A minibinder for a Marinospirillum DUF1289 protein

The target was the DUF1289 domain-containing protein from Marinospirillum.

Target sequence: MNAGHYKPLACKMLAANCLAEILFMKSPCVGFCSTTFGDPVCRGCKRTTDEVDRWNRMSPAQQNQVWKRLWRNAETLVKDYVLITDQALLRKQLKRFGVRHHPRAPAEAWVIDLLRAGSEKIDSLEAYGLKKTAKAQHLSPAALYNQLNQRLIQACSP

Starting binder: QSFLKEYKKRIFKVKKSEVDRRVRHFLNQDHGGNYEAYLLNKELLKEMFKKNGLSKEFEKAMKKF

The two are predicted to dock like this:
Amino acid sequence: MNAGHYKPLACKMLAANCLAEILFMKSPCVGFCSTTFGDPVCRGCKRTTDEVDRWNRMSPAQQNQVWKRLWRNAETLVKDYVLITDQALLRKQLKRFGVRHHPRAPAEAWVIDLLRAGSEKIDSLEAYGLKKTAKAQHLSPAALYNQLNQRLIQACSP
Amino acid sequence: QSFLKEYKKRIFKVKKSEVDRRVRHFLNQDHGGNYEAYLLNKELLKEMFKKNGLSKEFEKAMKKF
């Protein structure tokens, strides 16, 4: 009797864990929000001061528009530096190393999450299913991230 | 944590009239849902106000909101 109900309850608990993971990302904030210190664009999450200030008063649709803008900027700018050669390997390595990422984000946003967490420690992007573009060949992963991050901030500046 | 090292060294100019607004902005954020991140951001904000001679105003504002 309990064995049959046990399986459905276990599946439901696993699904709830996945949903809790998604819902735990209350905002794009990555734990350091430089708008607190006067930056007009957060150097971590790339939201403007106004977007950070209004976030908790936004509807879900309004919040989604902010997410979509961040993801579109990632899709545009990451491609200047990084080719994603194996997206499944990228996702596997993010999970292996506990790198926080939005499960519905494009893989380019996952590249940003990876580089923010580990660019100073990464020797080879190929281990993560990534390859530098021709433009980026001369850059270390740390230098690549610093340059990419500046362009992401600039793309969001008023 | 390269952002933290940069911001500890950065010189911020802050006016007394800005204290309440900046503290409210800080308190209204989720800090990535991480209490340790909140504590770190709080210490950075405290140091910013201390460097501007506004420690009393900071502590008053933190109690206010």

All structures and effects on binding were computed with a model, and none was measured.

The first mutant carried D30Y, at a binder loop aspartate that hydrogen-bonded to target Ser27. Predicted affinity was essentially unchanged, so the starting design remained the template. The tyrosine lay against target Lys26, Ser27 and Asn56 and hydrogen-bonded to Asn56, perhaps an even trade for the lost bond.

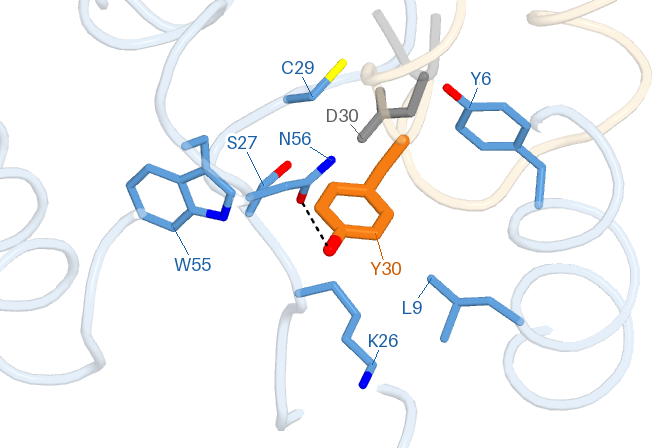
D30Y near target Lys26, Ser27 and Asn56, with the old side chain gray, the new one orange and target residues blue. Here and below, any dashes link polar atoms that lie close in one sampled model; only those that persist from model to model count as bonds in the text.

Next came N28S, A37N and N41M. In binder helix 2, Asn28 grazed target Asn56; in helix 3, Ala37 rested on target Gly31 and Asn41 hydrogen-bonded to that glycine's backbone. Predicted affinity rose, and this mutant became the template. The binder shifted, its Ser28 making a backbone hydrogen bond with target Asn56 and its Asn37 meeting target Phe32. The methionine reached target Phe32, Cys33, Thr36 and Phe37. A flexible hydrophobic chain plausibly suited this largely nonpolar patch, although its contribution was not isolated.

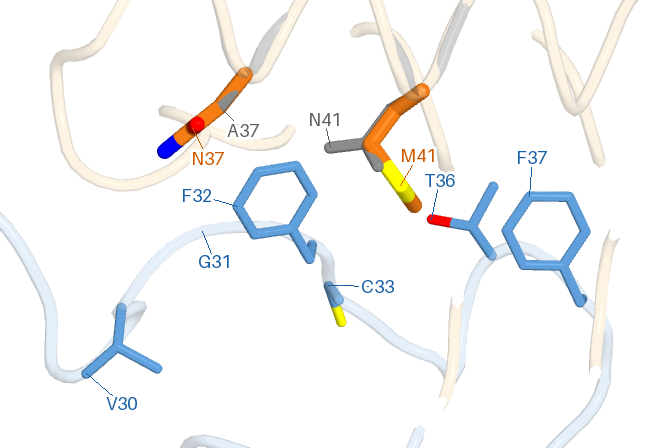
N41M and A37N near target Gly31, Phe32 and Phe37, with the old binder laid onto the new pose.

F12W enlarged a binder loop ring that leaned on target Phe37. The calculation disfavored it. Tryptophan still touched the same residue, so the contacts did not explain the decline.

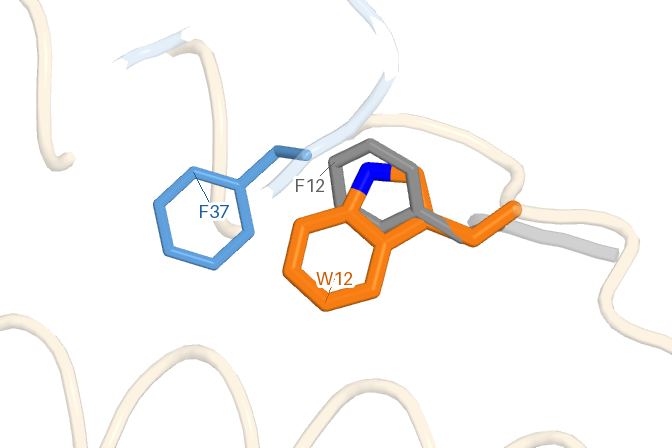
F12W beside target Phe37.

L4R and D30P replaced a helix 1 leucine on target Phe32 and the aspartate bonded to target Ser27. Predicted affinity fell sharply. The arginine found no stable partner, the proline met target Cys29, and the shifted binder lost hydrogen bonds to target Ser27, Thr36 and Asn56. Proline's constrained backbone may have distorted the loop.

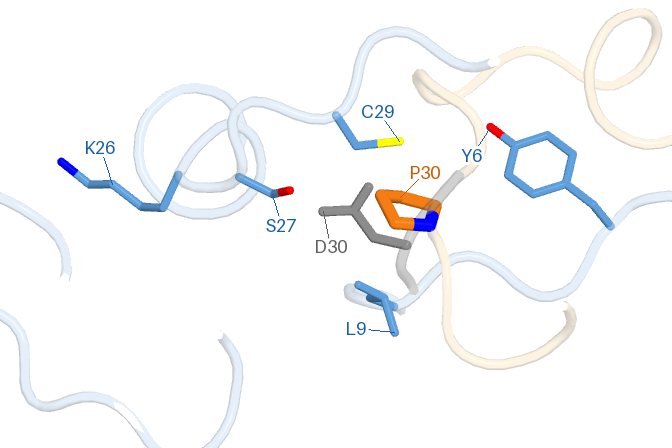
D30P near target Ser27 and Cys29.

L4I and Y7I both lay in helix 1, where the leucine touched target Phe32 and the tyrosine contacted target Ser34, Phe37 and Arg43 and hydrogen-bonded to Asp39. By the model, this mutant was more likely to bind, and it became the template. Binder Ile4 had no persistent contact, and Ile7 kept only target Phe37. The reduced contacts did not account for the gain, though a compact side chain may have fitted more easily beside that ring.

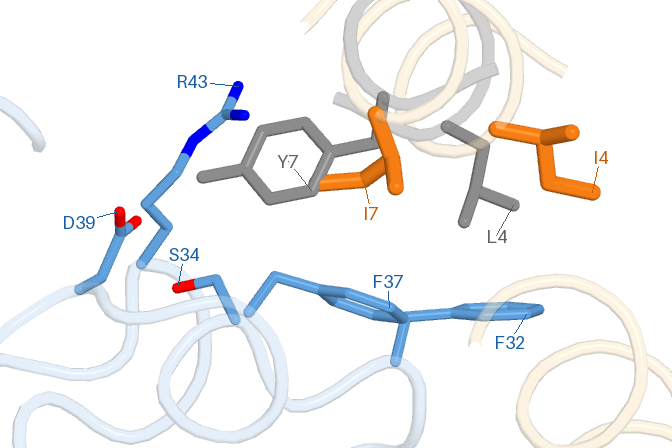
Y7I and L4I near target Phe32, Phe37, Asp39 and Arg43.

D30N, N34D and Y38W altered the partner of target Ser27 and two binder residues without stable contacts. The combination was predicted to be very damaging. In a shifted pose, binder Asn30 only brushed target Ser27, the new aspartate made glancing contacts, and the tryptophan met target His5. Losing hydrogen bonds to target Ser27 and Asn56 may have contributed, although D30Y had given up the former without penalty.

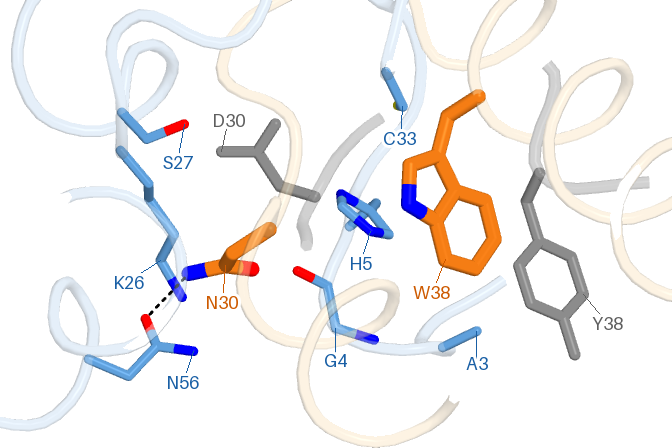
D30N and Y38W near target His5, Ser27 and Asn56.

R10M, S28N and L40Y came together. The loop arginine formed a salt bridge with target Asp39, the serine made backbone hydrogen bonds with target Gly4 and Asn56, and the helix 3 leucine touched target Phe32. These replacements were expected to reduce affinity. The binder moved, placing the methionine on target Arg43 and bonding the asparagine to target Asp53, while the tyrosine stayed on target Phe32. The new contacts perhaps failed to repay the lost charge pair.

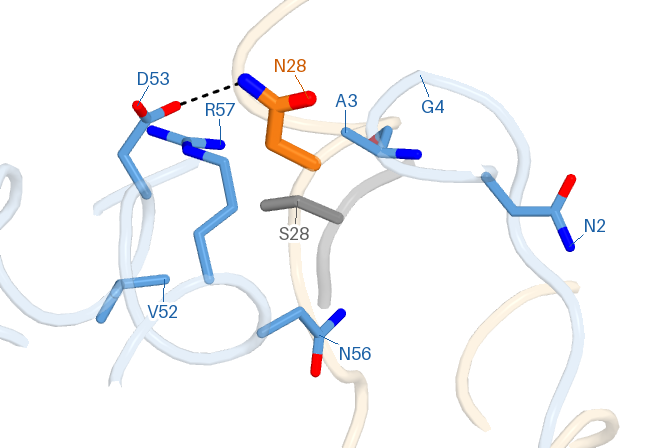
S28N near target Gly4, Asp53 and Asn56.

Another mutant combined E6A, R10K and Q29K. The helix 1 glutamate skimmed target Arg43, the arginine paired with target Asp39, and the loop glutamine lay against target Cys33 and Val52, hydrogen-bonding to Thr36 and Gly4. The calculation strongly disfavored it. Both lysines kept most of those partners, but the alanine lost contact, the bond to target Gly4 disappeared, and binder Phe3 left target Phe37. Placing a charge in the glutamine's snug site may have been costly.

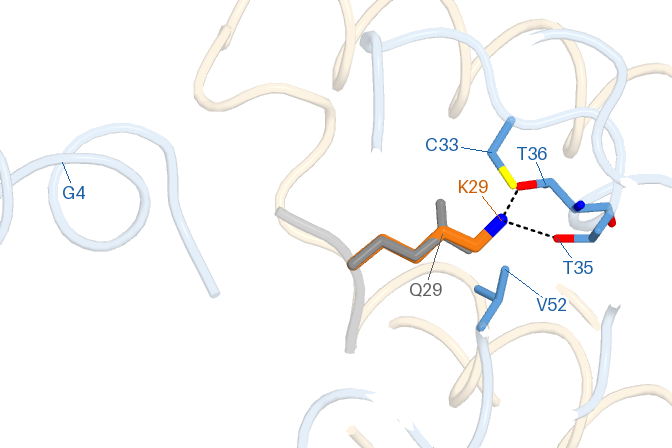
Q29K among target Cys33, Thr35, Thr36 and Val52.

S28L, N34L and M48L replaced the serine bonded to target Gly4 and Asn56, a loop asparagine with no steady partner, and a helix 3 methionine grazing target Phe37. Predicted affinity fell. Binder Leu48 settled onto target Phe37 and binder Leu34 stayed free, but the pose changed and position 28 lost its bond to target Gly4. As with S28N, a side chain larger than serine may have fitted poorly.

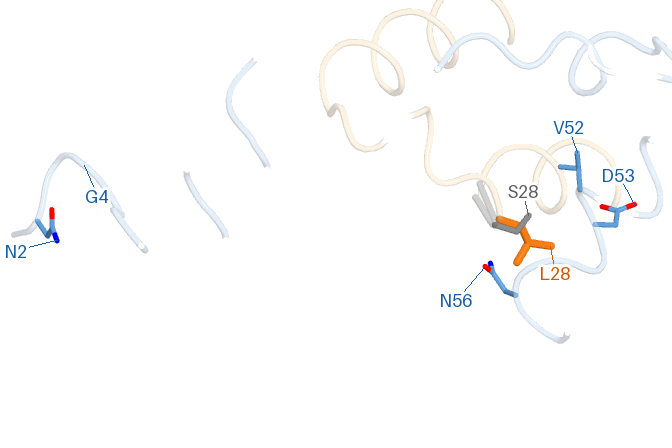
S28L near target Gly4, Val52 and Asn56.

Q1L, R22V and G32L changed lightly engaged positions: the N-terminus by target Phe32, a helix 2 arginine by target Thr36 to Gly38, and a loop glycine by target Cys29 to Gly31 and Arg100. The model rated this mutant much less likely to bind. Both leucines gained packing, but the binder shifted and lost some of its contacts with target Phe32, Thr35 and Phe37. The loop may have needed glycine's small size or flexibility.

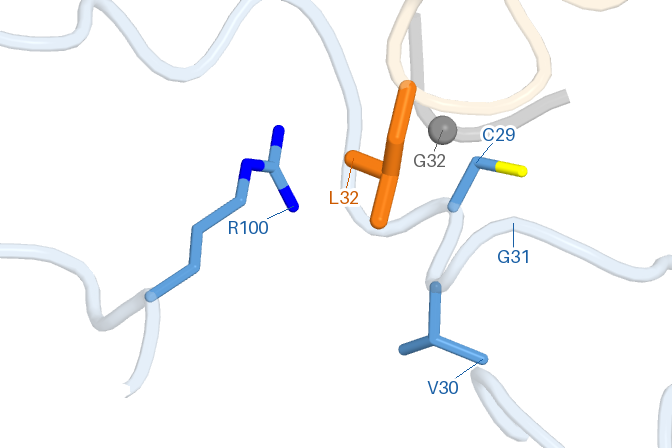
G32L near target Val30, Gly31 and Arg100.

R10K and L44G replaced the arginine paired with target Asp39 and a helix 3 leucine on target Phe37. The pair was predicted to be damaging. In the altered pose, the lysine lacked the salt bridge yet remained near the like charge of target Arg43, and the glycine scarcely reached target Phe37. Lysine had kept that bridge in an earlier mutant, so the loss may have followed from glycine loosening the helix and its packing.

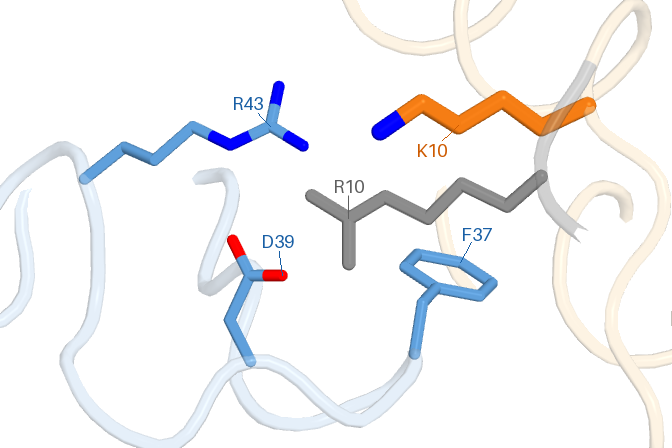
R10K near target Phe37, Asp39 and Arg43.

N34S changed only the loop asparagine that lacked a stable target contact. It was predicted to be tolerated, with no real gain, and the template was retained. Serine was equally unengaged, which probably explained the indifference.

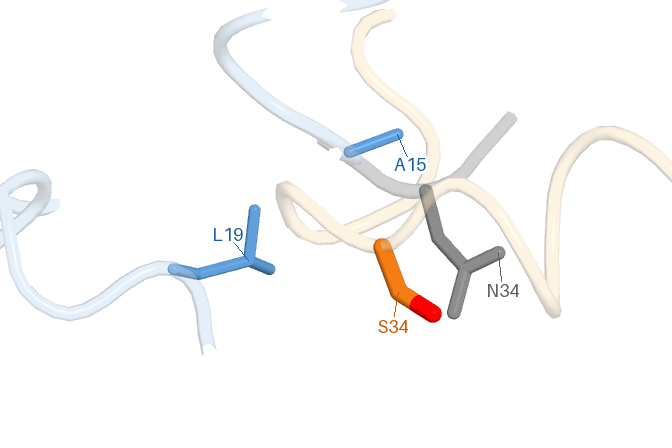
N34S with target Ala15 and Leu19.

F12Y, L27I and Q29H involved the ring on target Phe37, a helix 2 leucine backbone-bonded to target Gly4, and the glutamine bonded to target Gly4 and Thr36. Predicted affinity dropped steeply. The tyrosine kept its contact and the histidine still lay against target Cys33 and Val52, but the binder moved and those hydrogen bonds were lost. A rigid imidazole perhaps could not reproduce glutamine's reach.

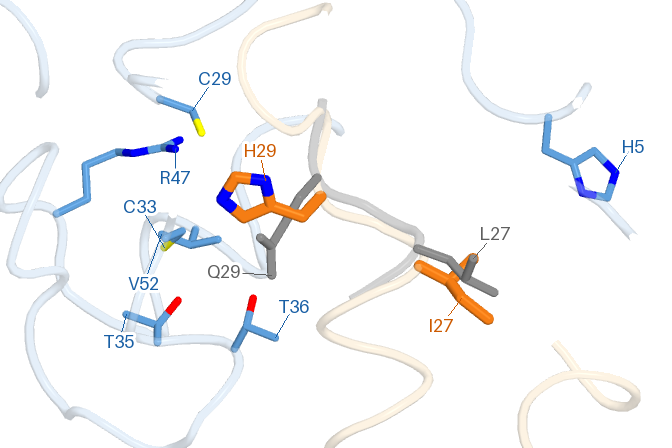
Q29H and L27I near target Cys33, Thr36 and Val52.

L40I exchanged the helix 3 leucine on target Phe32 for its isomer. The calculation favored it, and it became the template. Isoleucine touched the same ring, so the gain may have come from a better match in shape.

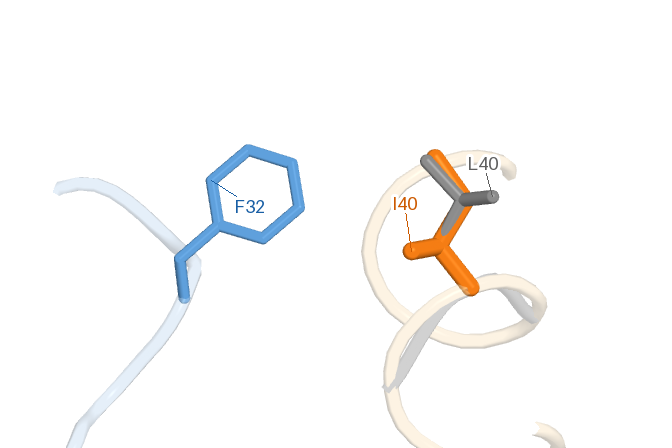
L40I beside target Phe32.

F12K and N37L replaced the phenylalanine on target Phe37 and the asparagine on target Phe32. They were expected to reduce affinity greatly. The leucine preserved its contact, but the lysine found no lasting partner, and binder Arg10 lost a hydrogen bond to the backbone of target Phe37. Loss of aromatic packing seemed the likelier cause.

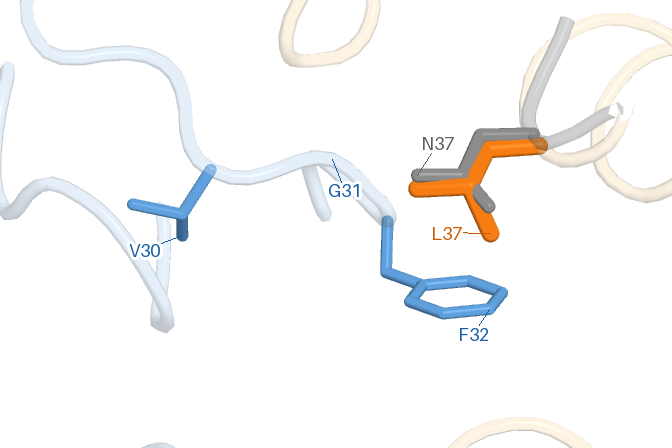
N37L near target Val30, Gly31 and Phe32.

F3V and E6V changed two helix 1 residues, the phenylalanine spanning target Phe32, Ser34 and Phe37 and the glutamate now salt-bridged to target Arg43. Predicted affinity fell a long way. Binder Val3 reached only target Phe32, and binder Val6 touched target Arg43 without pairing its charge. Valine was probably too short for the first role and too nonpolar for the second.

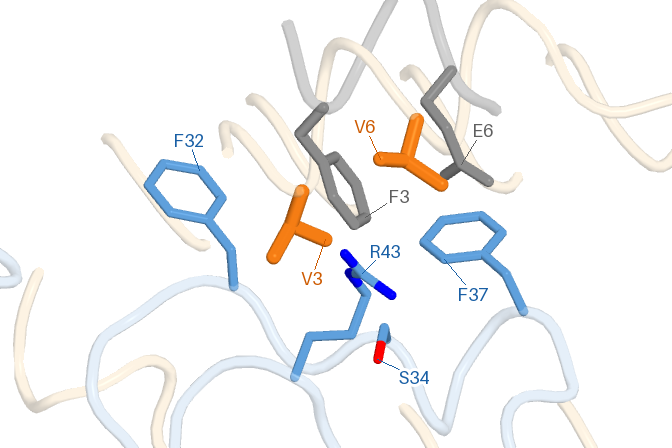
F3V and E6V near target Phe32, Ser34, Phe37 and Arg43.

The best design carried L4I, Y7I, N28S, A37N, L40I and N41M. By the model, it was far more likely to bind than the starting design, and its interface was confidently predicted.

Final binder: QSFIKEIKKRIFKVKKSEVDRRVRHFLSQDHGGNYENYLIMKELLKEMFKKNGLSKEFEKAMKKF

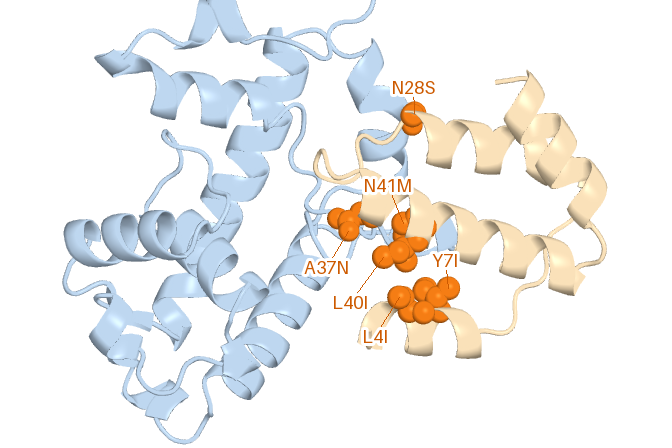
The final complex, with the target pale blue, the binder pale orange and side chains that differ from the start as orange spheres.

The predictions favored a hydrophobic cover over target Phe32 and Phe37, built from binder phenylalanines at 3 and 12, isoleucines at 7 and 40, methionine at 41 and leucines at 44 and 45. Beside it, binder Glu6 and Arg10 supplied charges complementary to target Arg43 and Asp39. A more polar stretch of the binder, His25, Ser28, Gln29 and Asp30, hydrogen-bonded to target Thr35, Asn56, Thr36 and Ser27, respectively, though tyrosine was tolerated at 30.

Tryptophan at binder position 12 was disfavored on its own. The other warnings came from combined replacements and were less certain: the predictions argued against trimming binder Phe3 or Leu44, putting a charge at 12, removing the charges at 6 or 10, enlarging Ser28 or Gly32, replacing Gln29, or placing proline at 30.